The target was DNA sulfur modification protein DndE, from bacteria.

Target sequence: MAQKSKTDTFKPGDPFPIDTIRVSERAKQQLITLKRNTGIEHWNVLCRWALCVSLQEPSKPPIEGESALSSLEMHWKTFAGHEEDAYKAVLLARVIKDFGTVSPSLISTQFRLHLHRGISRLAGKKIRSIEDLVRVAVDA

Starting nanobody (VHH), numbered sequentially along the chain: EVQLVESGGGLVQPGRSLTLSCAASGFTVRKGSMGWYRQAPGKQRELVAAIILALTYYADSVKGRFTISRDNAKNSIYLQMNSLRPEDTALYYCAAKELGGRPRYWGQGTQVTVSS

The two are predicted to dock like this:
Amino acid sequence: MAQKSKTDTFKPGDPFPIDTIRVSERAKQQLITLKRNTGIEHWNVLCRWALCVSLQEPSKPPIEGESALSSLEMHWKTFAGHEEDAYKAVLLARVIKDFGTVSPSLISTQFRLHLHRGISRLAGKKIRSIEDLVRVAVDA
Amino acid sequence: EVQLVESGGGLVQPGRSLTLSCAASGFTVRKGSMGWYRQAPGKQRELVAAIILALTYYADSVKGRFTISRDNAKNSIYLQMNSLRPEDTALYYCAAKELGGRPRYWGQGTQVTVSS
Repeated sequence: MAQKSKTDTFKPGDPFPIDTIRVSERAKQQLITLKRNTGIEHWNVLCRWALCVSLQEPSKPPIEGESALSSLEMHWKTFAGHEEDAYKAVLLARVIKDFGTVSPSLISTQFRLHLHRGISRLAGKKIRSIEDLVRVAVDA
Repeated sequence: EVQLVESGGGLVQPGRSLTLSCAASGFTVRKGSMGWYRQAPGKQRELVAAIILALTYYADSVKGRFTISRDNAKNSIYLQMNSLRPEDTALYYCAAKELGGRPRYWGQGTQVTVSS
């Protein structure tokens, strides 16, 4: 499957540019704590909540310097589950809102930044249960 | 204009079931955060159930009895309430929030009364 170049506009019908999701070592540690405190069993569920927290914030996610990637990874389809089209739509809409355009590189970068910002936001709250996590995500 | 219109409330006996509906206009339910809240007299409004994309949440007091669902074609969410108890008596509100936006929108509420 051909991947579009960084400067090309992403069009409907183009292959989605995210295949594998990996998180930083710092984000992995934050997710481990969240998993323990919430009782959520699966990484993809935690990551979905984190993405949704970040997408609801009006500001663009900050550009972060690079942290070592962890061994925690999943395929996009595992992350998105049966709501794949909805996750694609909200990510694309957010990228268009923030940048006025979409490209494969922008989609991939913004997904990573949003995911990591969301994990950081959840880690910065005193989350001791799944109820705390949902309150942050619903109230964000 | 975002509008949320709840329906389906009423008076029911304990142990019975009721389905609440929330029809949205000016807001696309598939792309947002939506939920059901309830407020009993003299109590604070509390989150009962929420749906955001593929994620669902239920308050402990309703787990196993209530189910939130979404119908994207009808741009609506639902709350199926089974095994109703008197303590479920409350005004039930639909709420919605767009991604990257403000504010949270509220419906006017629909009354659920569970009594013998």

All structures and binding outcomes described here were computed, not measured.

## Candidate 1: Arg30→Leu + Lys31→Gln

In the binder's CDR1, Arg30 only grazed target Asp85, Ala86 and Ala89, while Lys31 lay against Val90. Carrying both changes, the binder was predicted to interact more strongly than the starting design, and it became the template.

Leu30 met target Ala89, Gln31 met Ala93, and several CDR2 contacts shifted. Uncharged side chains probably suited this nonpolar helix face better, though neither change was tested alone.

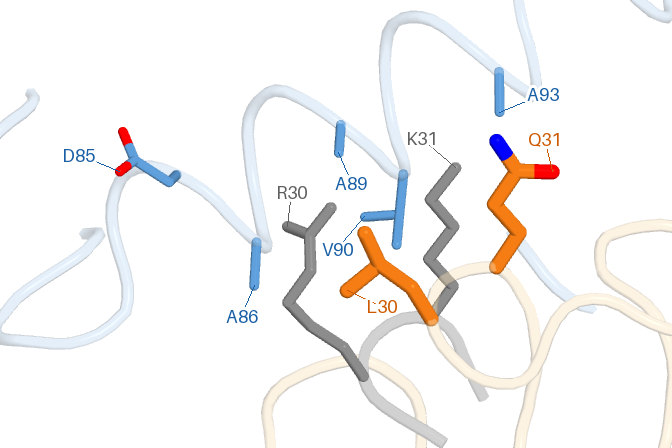
Arg30→Leu + Lys31→Gln, with old side chains in gray, new ones in orange, and target Asp85, Ala86, Ala89, Val90 and Ala93 in blue. These views use one predicted model apiece and draw its polar contacts as dashes; some don't hold up in repeat predictions, and the text doesn't count them.

## Candidate 2: Ile52→Leu + Lys97→Tyr

Two changes were made to the binder: at Ile52 in CDR2, which touched target Trp49, Ala137 and Val138, and at Lys97 in CDR3, which hydrogen-bonded to the backbone of target Asp139 and Ala140. The predicted outcome for binding was a steep decline.

The binder could not be placed reliably on the target. Loss of the lysine's hydrogen bonds was a plausible cause, but the altered branching at position 52 may also have mattered.

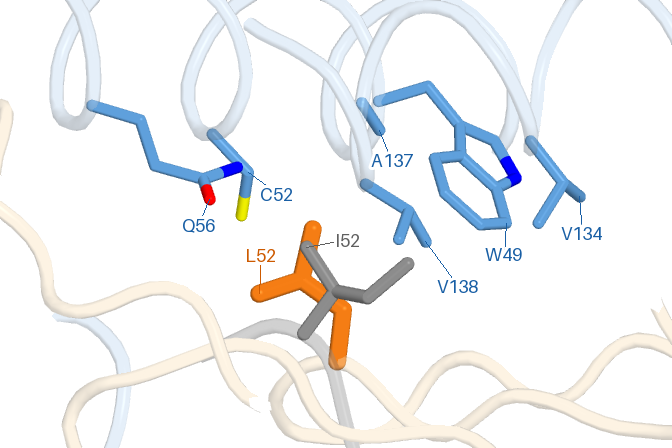
Ile52→Leu beside target Trp49, Cys52, Ala137 and Val138.

## Candidate 3: Lys97→Gly

Binder Lys97, which held the backbone of the target's last two residues, was now replaced alone. Lys97→Gly appeared highly detrimental to predicted binding.

Again no dependable arrangement of the complex emerged. The lysine's long, positive side chain probably anchored the target's C-terminus, which neither glycine nor tyrosine could do in the same way.

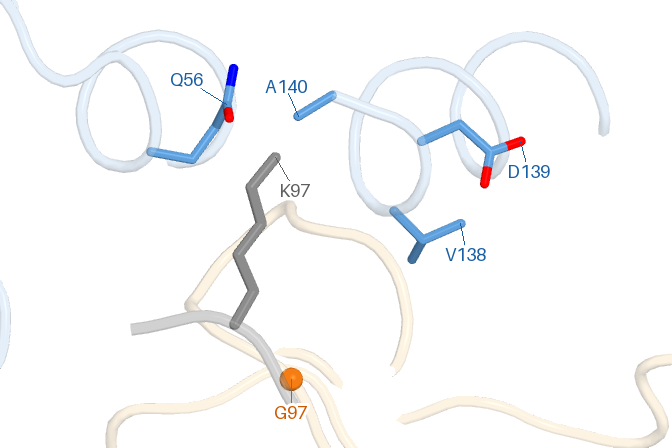
Lys97→Gly near target Val138, Asp139 and Ala140.

## Candidate 4: Leu99→Phe

Leu99 in CDR3 rested against target Leu55, Ala93 and Arg94. With phenylalanine there, the modelled interaction was far stronger than the template's, and the change was kept.

Phe99 contacted target Leu55, Gln56 and Val90, and its backbone hydrogen-bonded to target Lys97. The broad ring likely filled the hydrophobic space between the two helices more completely.

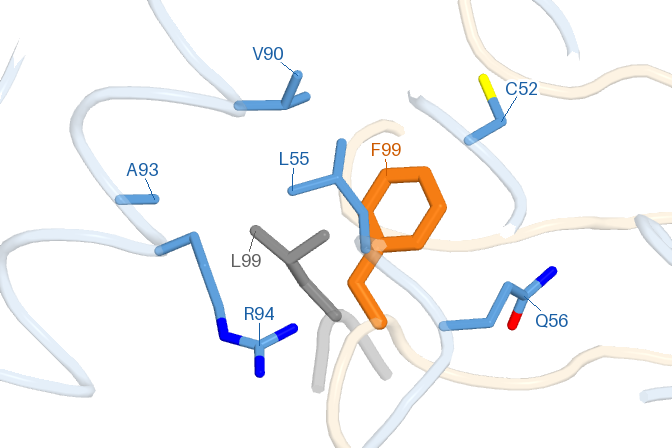
Leu99→Phe among target Leu55, Gln56, Val90, Ala93 and Arg94.

## Candidate 5: Phe99→Tyr

A hydroxyl was added to the binder ring that sat against target Leu55, Gln56 and Val90. The result was a large drop in computed binding, so Phe99 stayed.

Tyr99 kept the first two contacts but lost Val90 and the backbone hydrogen bond to target Lys97. The site may have offered the hydroxyl neither room nor a polar partner.

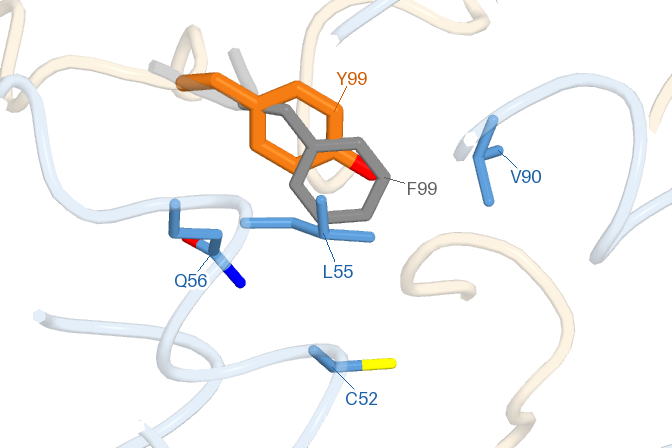
Phe99→Tyr with target Cys52, Leu55, Gln56 and Val90.

## Candidate 6: Leu30→Tyr + Tyr57→Val

In the template, Leu30 touched target Ala86 and Val90, and Tyr57 in CDR2 touched Glu131 and Val134. The pair of changes appeared detrimental to predicted binding and was dropped.

Tyr30 lay on target Ala86 and Ala89, and Val57 on Trp49 and Val134. Binder Lys97 also lost its hold on target Ala140, which may have contributed. The effects of the two changes could not be separated.

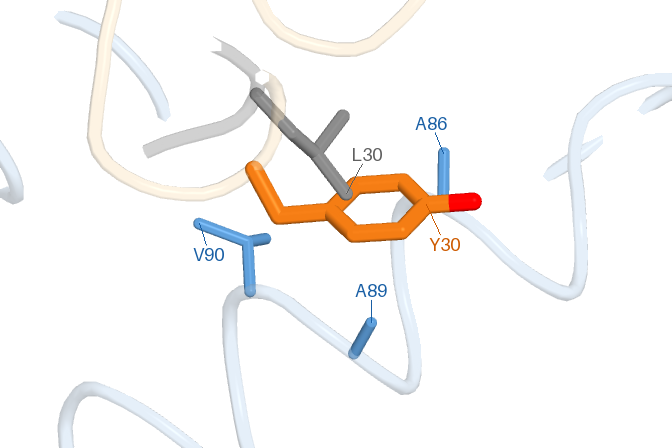
Leu30→Tyr next to target Ala86, Ala89 and Val90.

## Candidate 7: Ala54→Gly

Ala54 in CDR2 leaned on target Glu83 and Tyr87. Carrying glycine instead, the binder formed a stronger predicted interaction and became the new template.

Gly54 hardly reached either residue, but framework Arg70 gained a salt bridge to target Glu83, and binder Gly101 bonded backbone to backbone with target Gln56. Two hydrogen bonds to target Lys97 were lost. Glycine's flexibility perhaps let the binder settle more favorably overall.

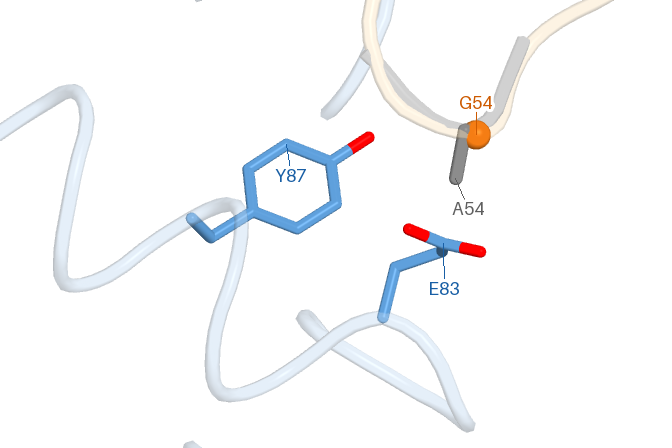
Ala54→Gly beside target Glu83 and Tyr87.

## Candidate 8: Gln31→Leu

Binder Gln31, which touched target Val90, was exchanged for leucine. The outcome was a decline in predicted binding, and glutamine was retained.

Leu31 reached both target Val90 and Ala93, so the contacts did not explain the result.

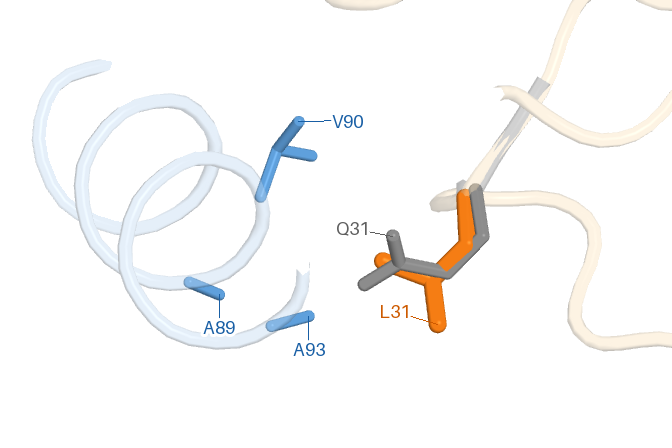
Gln31→Leu facing target Ala89, Val90 and Ala93.

## Candidate 9: Arg104→Phe

Arg104 in CDR3 formed a salt bridge with target Asp139 and a hydrogen bond to the backbone of Val138. Arg104→Phe appeared inconsequential for modelled binding, and the template stood.

Phe104 lay against target Asp139 and Ala140, while binder Lys97 gained a hydrogen bond to the Asp139 backbone. These gains may have offset the arginine's lost polar contacts.

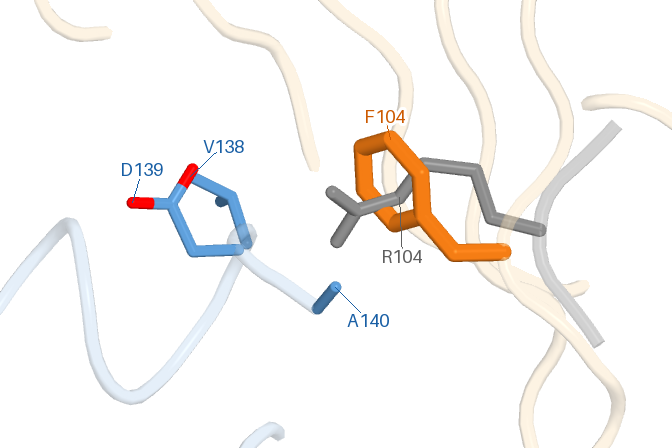
Arg104→Phe alongside target Val138, Asp139 and Ala140.

## Candidate 10: Ala50→Tyr

Ala50 in CDR2 touched target Val138. With tyrosine in its place, the binder was expected to bind more strongly than the template, and the change was carried forward.

Tyr50 spanned target Trp49 and Val138, and binder Ser33 gained a hydrogen bond to target Gln56. The added aromatic packing and new bond probably outweighed the loss of links from binder Tyr37 and Arg104 to target Asp139.

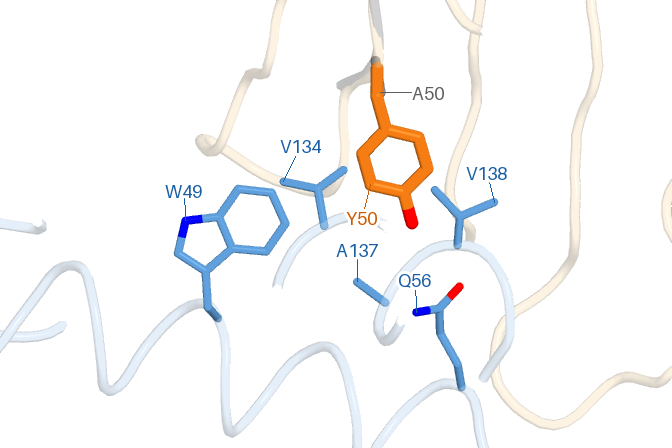
Ala50→Tyr with target Trp49, Gln56 and Val138.

## Candidate 11: Ser33→Phe

A large ring was introduced at Ser33 in CDR1, the hydrogen-bond partner of target Gln56. Predicted binding fell sharply.

Phe33 touched target Cys52, Gln56, Ala137 and Val138, but the hydrogen bond was gone, and binder Tyr50 no longer met target Trp49. The ring likely crowded its neighbors while removing a useful polar contact.

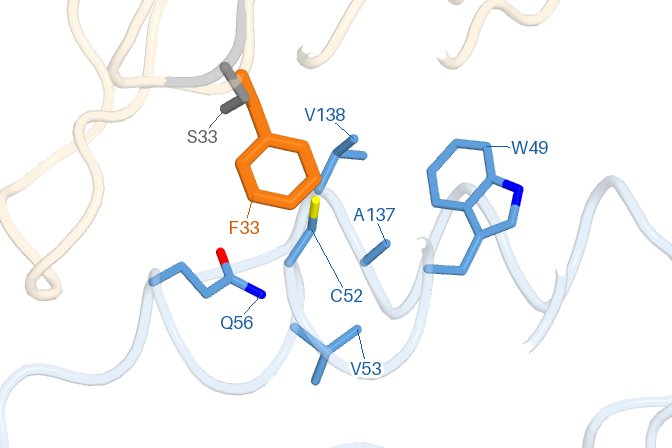
Ser33→Phe among target Trp49, Cys52, Gln56, Ala137 and Val138.

## Candidate 12: Tyr57→Met

Binder Tyr57 lay across target Glu131 and Val134. Tyr57→Met appeared unfavorable for computed binding and was not kept.

Met57 touched the same two residues, leaving no obvious cause in the contacts. A rigid, flat ring may have covered this helix surface better than a flexible chain.

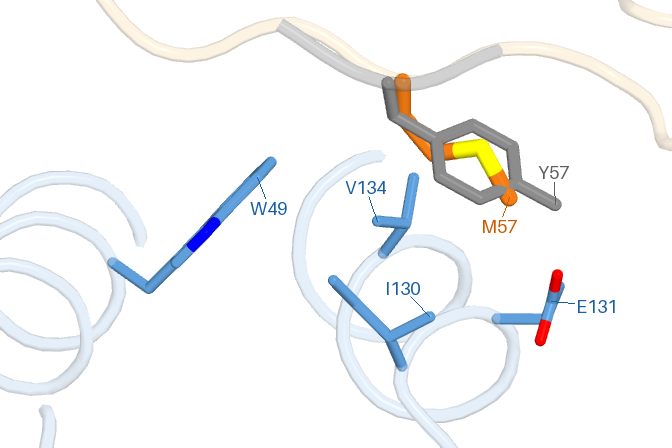
Tyr57→Met near target Trp49, Ile130, Glu131 and Val134.

## Candidate 13: Ser33→Thr + Tyr57→Val

Binder Ser33 hydrogen-bonded to target Gln56, and Tyr57 covered target Glu131 and Val134. Carrying both changes, the binder had a far weaker predicted interaction than the template.

Thr33 touched Gln56 without the hydrogen bond, and Val57 traded target Glu131 for Trp49. Either could have been responsible, since earlier candidates lacking that bond or that ring had also fallen behind their templates.

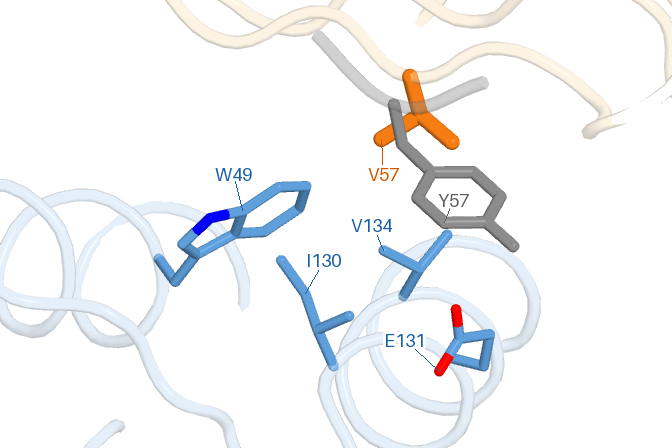
Tyr57→Val beside target Trp49, Glu131 and Val134.

## Candidate 14: Thr56→Pro

Proline was placed in CDR2 at Thr56, which only brushed target Trp49. The outcome was a large decline in modelled binding.

Pro56 made just as little contact, but elsewhere binder Gln31 lost target Val90 and binder Leu53 lost target Ala86. Proline restricts the backbone and lacks an amide hydrogen, so it may have distorted CDR2.

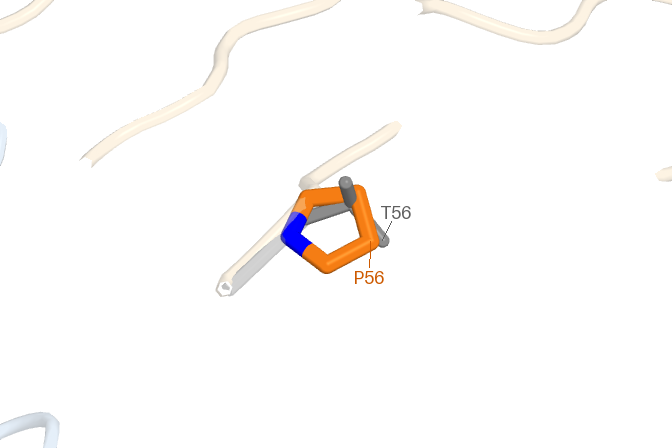
Thr56→Pro, with no target residue close enough to be drawn.

## Candidate 15: Leu53→Thr

Leu53 in CDR2 nestled among target Cys52, Ala86, Tyr87 and Val90. Leu53→Thr appeared to make little difference to predicted binding, and leucine remained.

Thr53 kept all of those contacts except Cys52, suggesting that a smaller branched side chain could cover most of this patch.

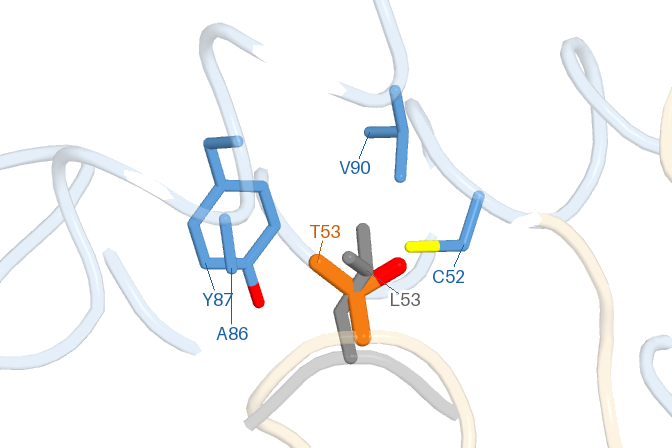
Leu53→Thr among target Cys52, Ala86, Tyr87 and Val90.

## Candidate 16: Tyr50→Asp + Lys97→Glu

Binder Tyr50 rested on target Trp49 and Val138, and binder Lys97 bonded to the backbone of target Ala140. With both made acidic, the computed interaction was far weaker than the template's.

No trustworthy placement of the binder was obtained. Asp50 would have put a charge against a hydrophobic patch, and Glu97 would likely have been repelled by the target's acidic C-terminal end, though their individual effects were unknown.

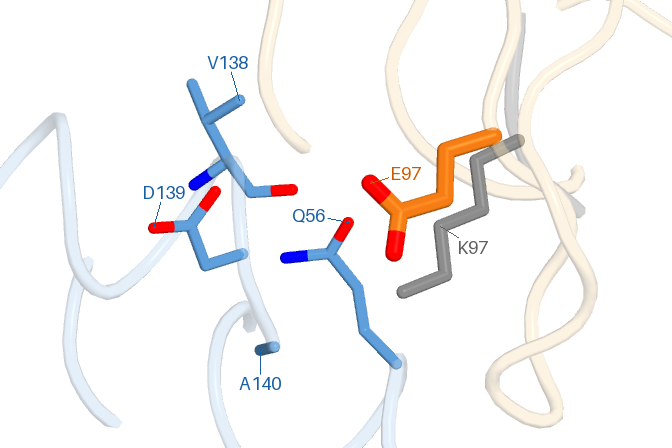
Lys97→Glu, laid onto the template's pose, near target Val138, Asp139 and Ala140.

## Final design

The best design overall was candidate 10, carrying Arg30→Leu + Lys31→Gln + Ala50→Tyr + Ala54→Gly + Leu99→Phe. It was predicted to bind far better than the start, with a confidently modelled interface.

Final sequence: EVQLVESGGGLVQPGRSLTLSCAASGFTVLQGSMGWYRQAPGKQRELVAYIILGLTYYADSVKGRFTISRDNAKNSIYLQMNSLRPEDTALYYCAAKEFGGRPRYWGQGTQVTVSS

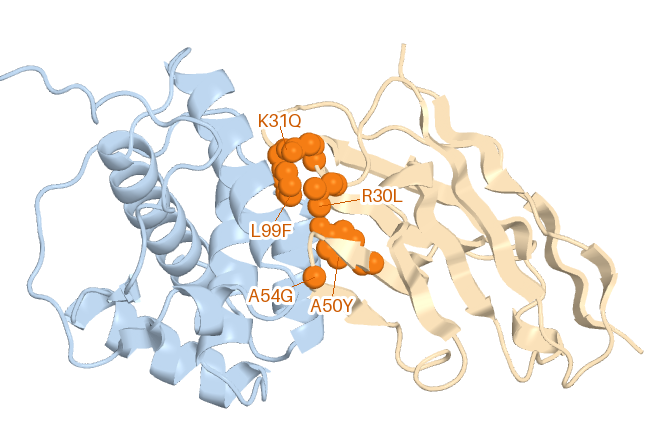
The final complex, with the target in pale blue, the binder in pale orange, and side chains that differ from the start as orange spheres.

## What the predictions favored

The predictions favored aromatic binder residues on the target's helices: Phe99 against Leu55 and Val90, Tyr50 against Trp49 and Val138, and Tyr57 against Glu131 and Val134. Binder Ile52, Leu53 and Leu55 added nonpolar packing. Two polar contacts also appeared important, from a small Ser33 to target Gln56 and from the binder's positive Lys97 to the target's C-terminal backbone. Uncharged Leu30 and Gln31 were preferred as a pair, as was glycine at 54, while position 53 tolerated threonine and 104 phenylalanine.

In the binder, the predictions argued against replacing Lys97 or Tyr57, adding a hydroxyl to Phe99, enlarging Ser33, or placing leucine at 31 or proline at 56. Acidic residues at 50 and 97 together were also strongly disfavored.